Scientist: What surface does the binder cover?

Colleague: A mostly helical face of large ribosomal subunit protein uL29 from Caldivirga, where leucines and isoleucines lie among charged side chains, many of them arginines. The structures and outcomes here are all predictions, with no measured affinities behind them.

Scientist: Here is the target: MSREDRLRLLSDLRSELIKLETQRGRGVVDNPGRMRYVKRLIARILTIEHDDELRELAGRINELRSKGLTYDKVSMQLGIKKSMVKRILKTVKAKAEGGSSKPAQ

And the starting minibinder, 91 residues long: SLSEEIKSIVKRAKEVFDRIESEIGFTDPREAEFLRGLLKEAEEGDAPPSILIVLRYIVNQLLKYLEEQGIDDKEIINKLKELREEIDRLS

In silico complex, binder last:
């Protein structure tokens, strides 16, 4: 599934939210349930995009480490603070344990 | 009514999703979980028109997935294309 498609969905939902905000200002429609639904979906998509970004970075970090690069060199090559490199690995490991050890299927 | 048509589309989209998961499987379990969550929320809601945005996304993602996997199950593909046409008409 492409990140482009999720970003398009996000853009469509943001436009929908603007439309609903305008309608609420006019008192036209029962917007609260629709706005809550759209806001929740936007938040879920942003969480997934963040998680995917972290997994992609962790994969790049692990690849460079397997080639013998120090965390300092990984930090320099990826343009990411060394502390963030370590945090990304810790965060992705925690999410993998929570996600992969559960009945996902 | 519009609400009844949306609920029908949600039900049929979930049936196709479940069939793909059962017969073919998904290679990305996180994306499959995301789509399943969208379908669950669509089933539980009052079928507001904003759901059509989500349903279009789901149907397009399933069609794209089948294409990427080289799946040529015409029955499943045709059901998804029919759903997409209905979603477009209602949008």
């Amino acid at each position: 599934m492409s990140r482009e498609d999720r970003l398009r969905l996000l853009s469509d939902l943001r436009s929908e939210l603007i439309k609903l905000e305008t309608q609420r200002g006019r008192g036209v429609v029962d917007n609260p349930g629709r706005m809550r639904y759209v806001k929740r979906l936007i938040a879920r998509i942003l969480t997934i995009e963040h998680d995917d970004e972290l997994r992609e970075l962790a994969g790049r970090i692990n690849e460079l480490r397997s080639k013998g690069l120090t965390y300092d060199k990984v930090s320099m090559q990826l343009g990411i603070k060394k502390s963030m490199v370590k945090r990304i690995l810790k965060t992705v490991k925690a999410k993998a344990e929570g996600g992969s050890s559960k009945p996902a299927q | 009514s519009l609400s009844e048509e949306i609920k029908s589309i949600v039900k049929r989209a979930k049936e196709v999703f479940d069939r793909i998961e059962s017969e073919i499987g998904f290679t990305d379990p996180r994306e499959a979980e995301f789509l399943r969550g969208l379908l669950k929320e669509a089933e539980e809601g009052d079928a507001p028109p904003s759901i059509l945005i989500v349903l279009r996304y789901i149907v397009n993602q399933l069609l794209k997935y089948l294409e990427e996997q080289g799946i040529d199950d015409k029955e499943i593909i045709n059901k998804l294309k029919e759903l997409r046409e209905e979603i477009d008409r209602l949008s």

How do they meet?

Colleague: On binder helix 2, Phe34 rests against target Leu9, Ile45 and Ile48, while Glu31 and Glu41 form salt bridges with target Arg6 and Arg44. On helix 3, Ile53 covers target Leu13 and Glu16, and Tyr57, Gln61 and Lys64 gather around target Asp5. This design is the baseline until another outperforms it and takes its place.

Scientist: What does G37K+I53R+Y57Q do?

Colleague: It underperforms in silico, with no reliable placement on the target. Binder Gly37 only grazes target Arg44, but Ile53 and Tyr57 cover target Leu13 and Leu9. Polar replacements probably suit those leucines poorly.

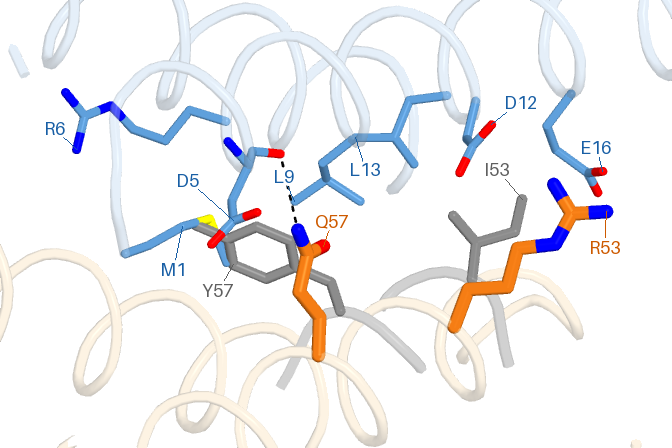
Y57Q and I53R near target Asp5, Leu9 and Leu13, with old side chains gray, new ones orange and target residues blue. Throughout, dashed lines are the polar contacts of just the one model drawn; the text goes by what most predictions agree on, which may be fewer bonds.

Scientist: And R30L+E41Q+Y57S?

Colleague: That underperforms the baseline, and its docking is uncertain. Leucine removes a positive charge beside target Arg55, but glutamine cannot keep the salt bridge to target Arg44, and serine lacks the ring that covers target Leu9. Either loss could matter.

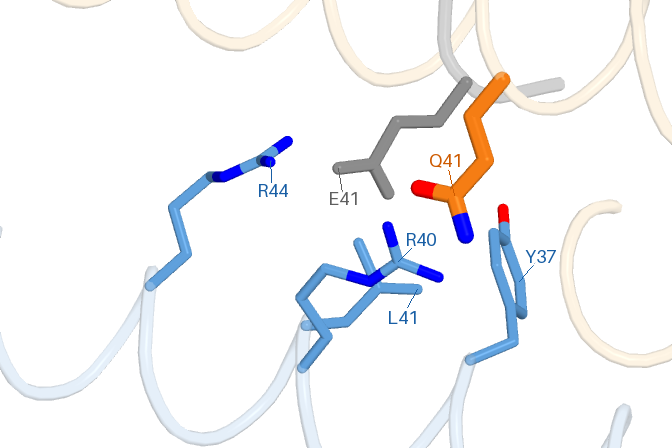
E41Q, overlaid on the baseline pose, near target Arg40, Leu41 and Arg44.

Scientist: How does R30I+L38G fare?

Colleague: It underperforms, without a dependable pose. Binder Arg30 lies against target Arg55, whereas Leu38 only brushes target Leu41 and Arg44. Glycine might loosen helix 2, though the contacts don't settle the cause.

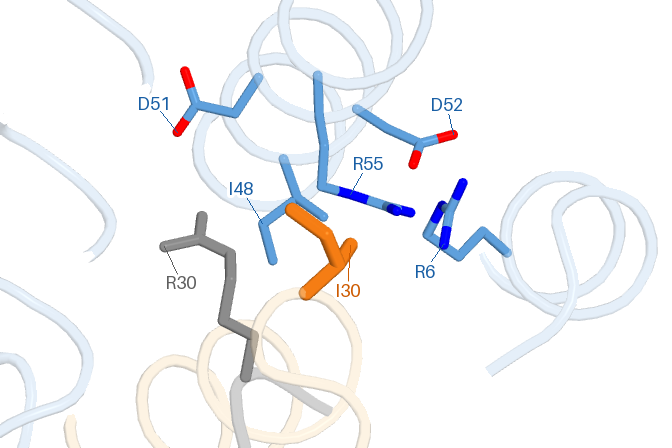
R30I near target Ile48, Asp52 and Arg55.

Scientist: What about F34L+V54F?

Colleague: The pair underperforms in silico, leaving the new contacts unclear. Leucine offers target Leu9, Ile45 and Ile48 less surface than phenylalanine does. On helix 3, a ring may crowd the spot where binder Val54 skims target Tyr37 and Leu41.

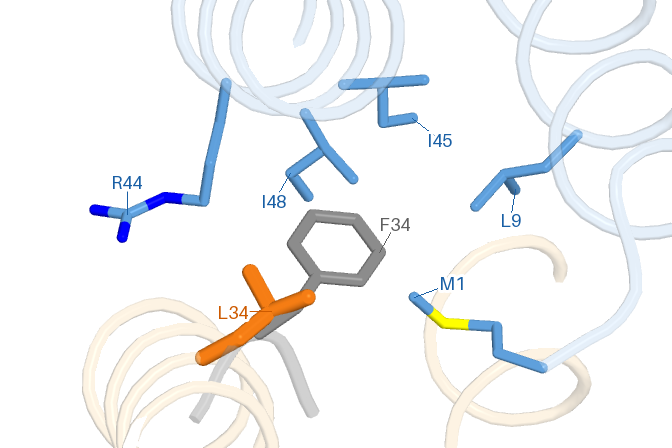
F34L beside target Leu9, Ile45 and Ile48.

Scientist: And Y57W+K64R?

Colleague: This design underperforms and cannot be placed reliably. Both helix 3 mutations are conservative, keeping an aromatic ring for target Leu9 and a positive charge for target Asp5, so shape may matter as well as chemical class.

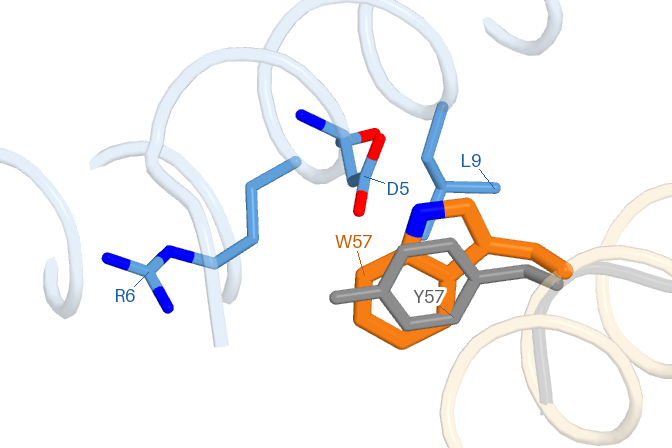
Y57W, overlaid on the baseline pose, near target Asp5, Arg6 and Leu9.

Scientist: What comes of F34H+V54K?

Colleague: It underperforms, with no clear binding arrangement. Histidine is smaller and more polar than the phenylalanine facing target Ile45 and Ile48. Lysine would bring a charge toward target Leu41, on an already positive helix, which is plausibly unfavorable.

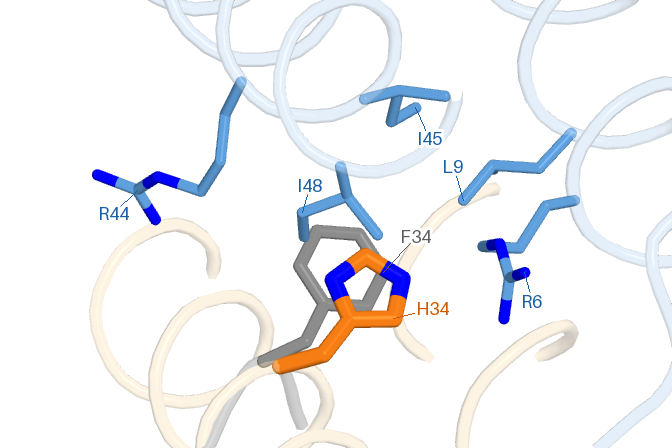
F34H, overlaid on the baseline pose, near target Leu9, Ile45 and Ile48.

Scientist: How about F34R+L38F+I53E?

Colleague: In silico it underperforms, and the pose is doubtful. In the baseline arrangement, binder Arg34 would approach target Arg6, and binder Glu53 target Glu16, so repulsion may replace packing at both sites. L38F also adds bulk near target Leu41.

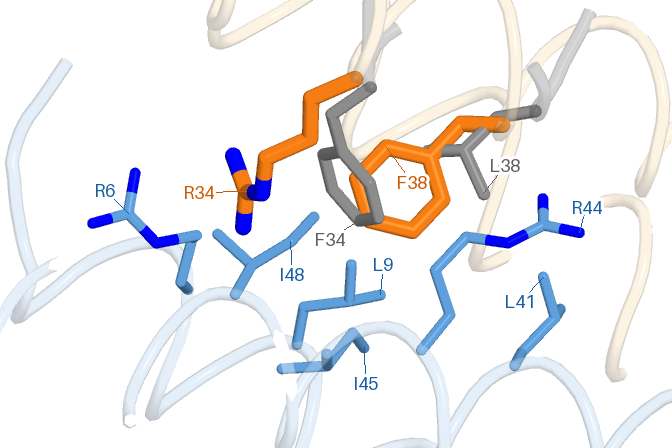
F34R and L38F, overlaid on the baseline pose, near target Arg6, Leu41 and Ile45.

Scientist: And V54L+Y57W?

Colleague: It underperforms, with no trustworthy pose. Both mutations enlarge helix 3 side chains, one near target Leu41 and one against target Leu9. Tryptophan at 57 has now featured in two losses, though never alone.

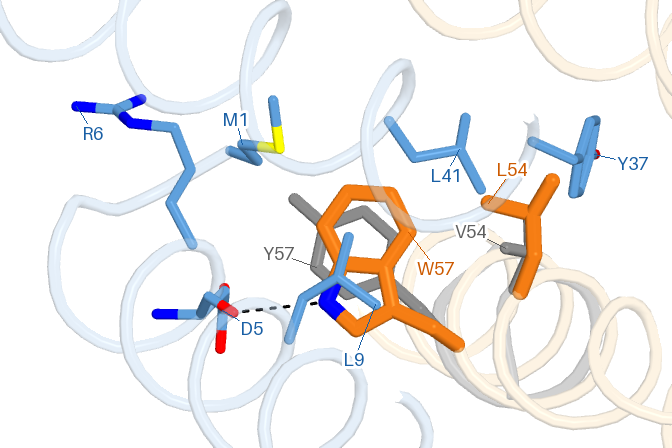
Y57W and V54L near target Asp5, Leu9, Tyr37 and Leu41.

Scientist: What does R30Y+F34E+P48Q give?

Colleague: It outperforms the baseline in silico, and all three mutations carry forward. Binder Tyr30 meets target Arg55 without arginine's like charge. Glu34 gives up target Leu9 and Ile45, keeps Ile48, and gains Met1 and a salt bridge to Arg6, which binder Glu31 loses. Binder Gln48 touches target Arg34, as proline does, and adds Tyr37, which also gains a backbone hydrogen bond from binder Glu41. Position 34 seems able to trade hydrophobic contact for charge pairing, though no single mutation can claim the gain.

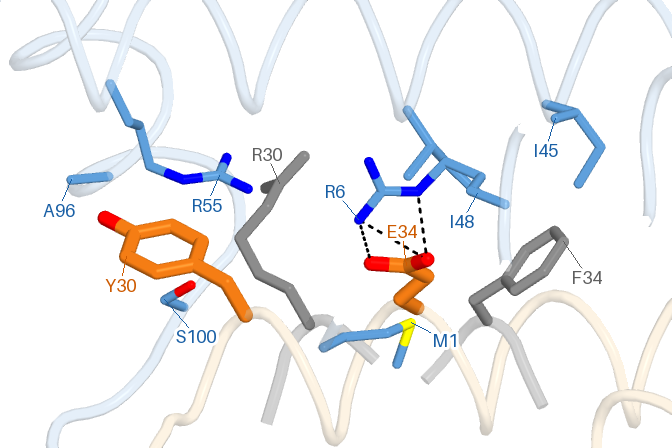
F34E and R30Y near target Met1, Arg6, Ile48 and Arg55.

Scientist: From there, what about Y30R+A47S?

Colleague: That outperforms the baseline and replaces it. In the binder's loop, Ala47 has no steady contact, whereas Ser47 lies against target Arg34 and Tyr37, taking over from Gln48. Binder Asp46, Pro49 and Ile53 gain target Arg34, Glu16 and Asp12 respectively, while Leu38 loses target Ile45. Arg30 restores the like charge beside target Arg55, so perhaps a better seated loop outweighs it.

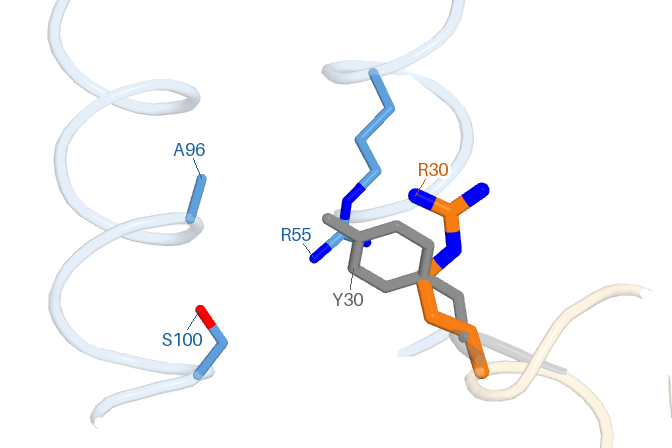
Y30R near target Arg55, Ala96 and Ser100.

Scientist: How does D46Q+P49Y+V54L compare?

Colleague: It underperforms by a wide margin and has no reliable pose. Binder Asp46, Pro49 and Val54 contact target Arg34, Glu16 and Leu41 in the baseline. Removing a negative charge near arginine while enlarging two helix 3 residues may spoil that fit.

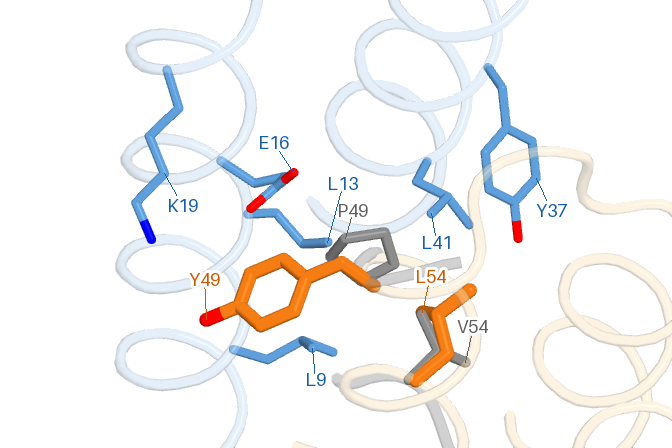
P49Y and V54L, overlaid on the baseline pose, near target Leu13, Glu16 and Leu41.

Scientist: And E31W+P49N?

Colleague: It underperforms badly in silico. Binder Asn49 hydrogen-bonds to target Glu16, where proline simply rests, and Leu38 regains target Ile45. But Trp31 abandons glutamate's contact with target Met1 and only skims Ile48, Asp52 and Arg55. Losing that contact, or proline's rigidity, may cost more than the hydrogen bond returns.

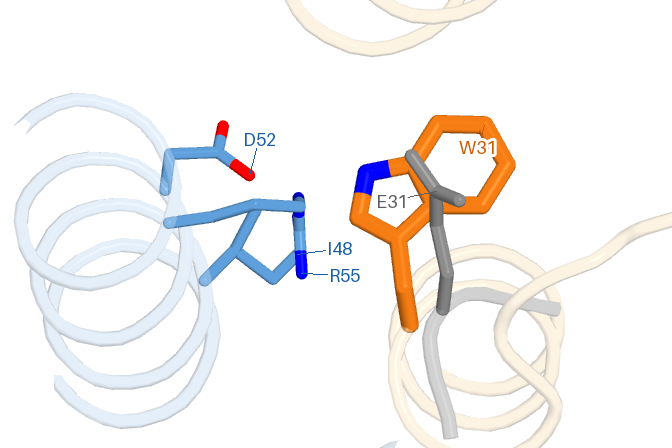
E31W near target Ile48, Asp52 and Arg55, with the old binder overlaid on the new pose.

Scientist: What happens with R30Y+D46Q+I51W?

Colleague: The design heavily underperforms, and its placement is uncertain. Tyr30 appears in an earlier baseline, so suspicion leans toward the others. Glutamine removes the charge beside target Arg34, and tryptophan may be too large where binder Ile51 meets target Tyr37.

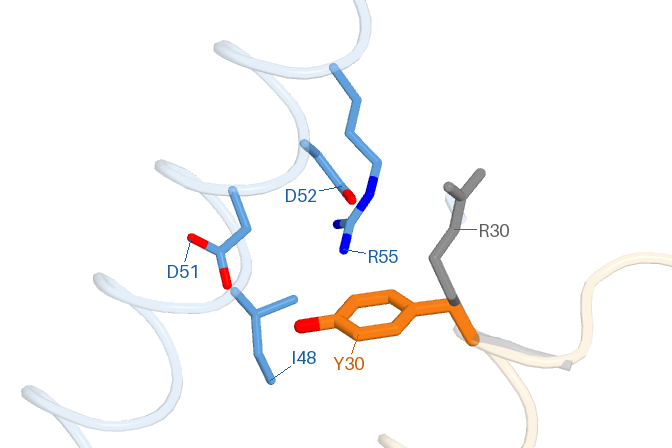
R30Y, overlaid on the baseline pose, near target Asp51, Asp52 and Arg55.

Scientist: And R30E+S47W?

Colleague: It greatly underperforms, with no credible docking. Glutamate could in principle pair with target Arg55, but no such gain shows. Tryptophan may not fit where the small binder Ser47 nestles against target Arg34 and Tyr37.

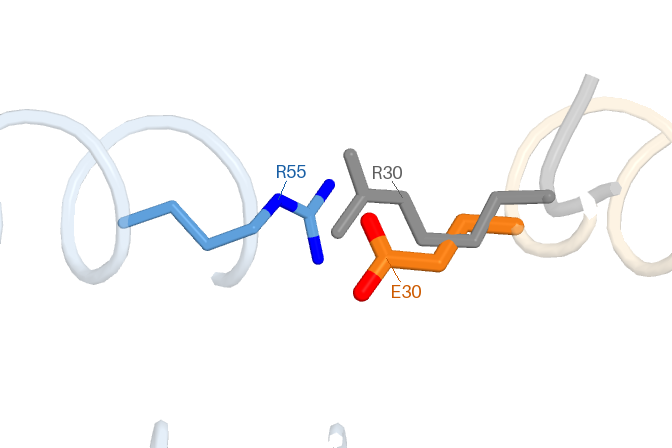
R30E beside target Arg55.

Scientist: What about E34Q+G45Y?

Colleague: In silico it underperforms severely, and the new contacts are unresolved. Glutamine has roughly glutamate's shape but cannot form the salt bridge to target Arg6. That suggests the charge matters, although replacing the flexible loop glycine near target Tyr37 could also be responsible.

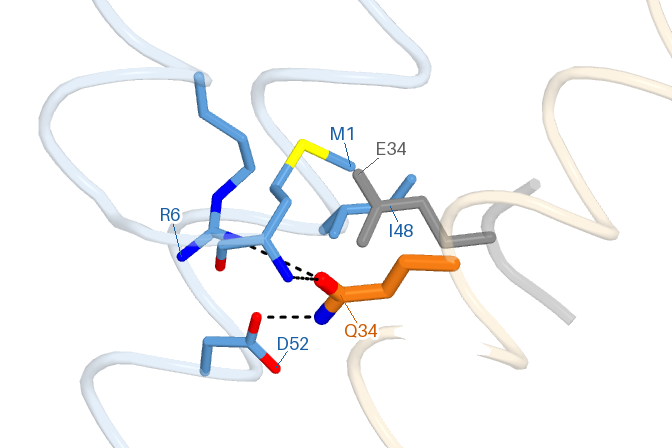
E34Q near target Met1, Arg6 and Ile48.

Scientist: How does R30Y+P49Y+K64N do?

Colleague: It underperforms by a long way, without a settled pose. Besides changing the neighbor of target Arg55, it puts a large ring where binder Pro49 meets target Glu16 and removes the lysine paired with target Asp5. Their effects cannot be separated.

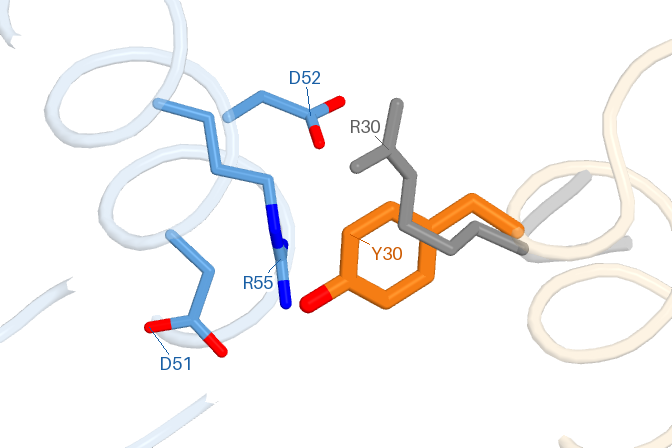
R30Y, overlaid on the baseline pose, beside target Asp51, Asp52 and Arg55.

Scientist: And G45N+S50V?

Colleague: This one underperforms sharply. Binder Asn45 meets target Tyr37 more fully than glycine, and Glu34 gains target Met1, while Val50, like serine, makes only glancing contacts. However, binder Ser47 and Ile51 lose target Tyr37, and Asp46 loses target Arg34. The loop region appears to be displaced.

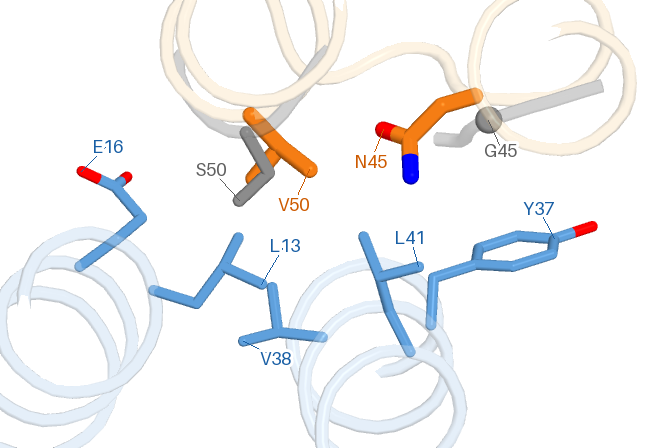
S50V and G45N near target Leu13, Glu16, Tyr37 and Val38.

Scientist: What does S3E+S50A do?

Colleague: It outperforms in silico and becomes the baseline. Binder Ser50 only brushes a largely hydrophobic patch, whereas Ala50 settles against target Tyr37. The loop keeps its contacts, and Glu34 gains target Met1. Alanine is small, nonpolar and favors helices, which plausibly suits this spot. Glu3, on binder helix 1, has no steady target contact, but an indirect contribution remains possible.

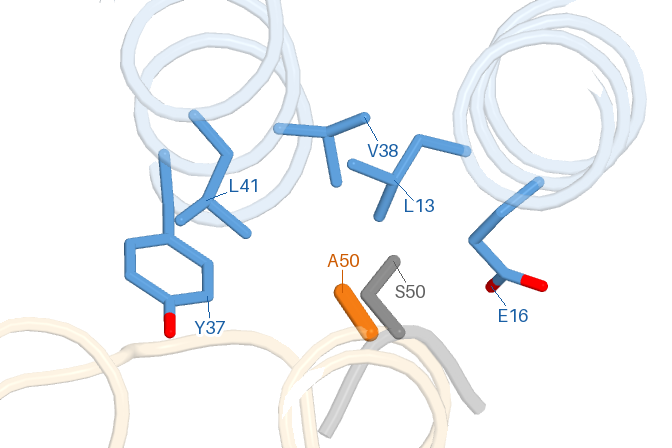
S50A near target Leu13, Tyr37, Val38 and Leu41.

Scientist: And E41I+Q61E?

Colleague: It underperforms by a large margin. Binder Ile41 keeps the backbone hydrogen bond to target Tyr37 but forfeits salt bridges to target Arg40 and Arg44. Glu61 swaps a hydrogen bond to target Asp5 for a like charge beside it, and binder Leu35 loses target Met1. Both mutations seem to worsen the charge match.

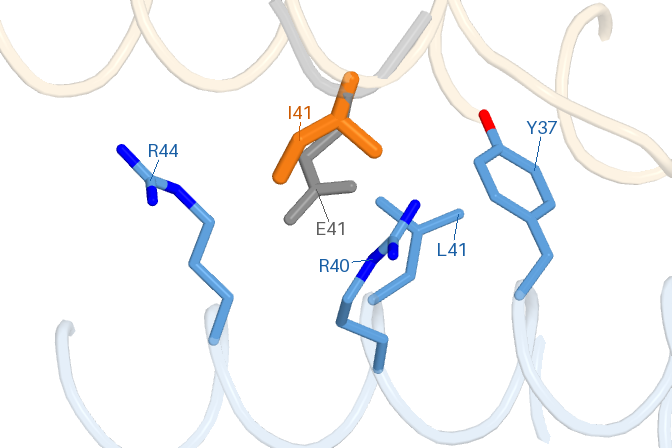
E41I near target Tyr37, Arg40, Leu41 and Arg44.

Scientist: Which design is best overall?

Colleague: The one carrying S3E+F34E+A47S+P48Q+S50A, with position 30 back at arginine. It far outperforms the start in silico, and its interface is predicted with confidence.

Its sequence is: SLEEEIKSIVKRAKEVFDRIESEIGFTDPREAEELRGLLKEAEEGDSQPAILIVLRYIVNQLLKYLEEQGIDDKEIINKLKELREEIDRLS

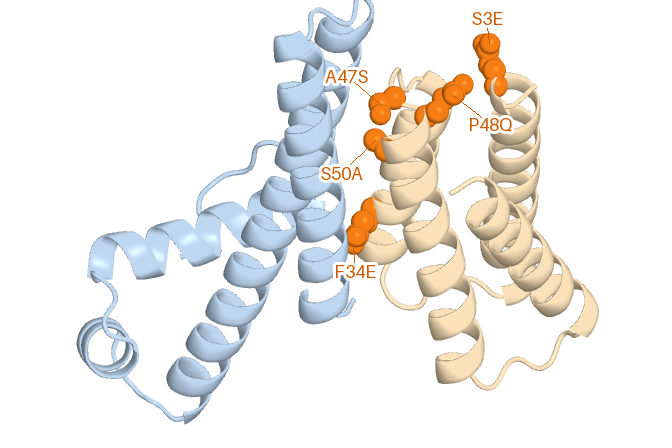
The final complex, with the target pale blue, the binder pale orange and side chains that differ from the start as orange spheres.

Scientist: So what does this target want from a binder?

Colleague: The predictions favor matched charges around a hydrophobic center. On helix 2, that means Glu34 for target Arg6 and Glu41 for target Arg40 and Arg44, with Glu31 and Leu35 against target Met1. On helix 3, Ile53, Val54 and Tyr57 cover target Leu13, Leu41 and Leu9, while neutral Gln61 and positive Lys64 engage target Asp5.

Around the loop they favor compact side chains: Asp46 and Ser47 at target Arg34, Pro49 at target Glu16, and Ala50 alongside Ile51 at target Tyr37. Binder Arg30 is tolerated beside target Arg55, so an apparent charge clash need not rule out a design.

They disfavor designs that add bulk at binder positions 47, 49 to 51 or 54, replace Tyr57, or neutralize the salt-bridging residues. Because every design changes several residues at once, each of these preferences is an inference from combined mutations.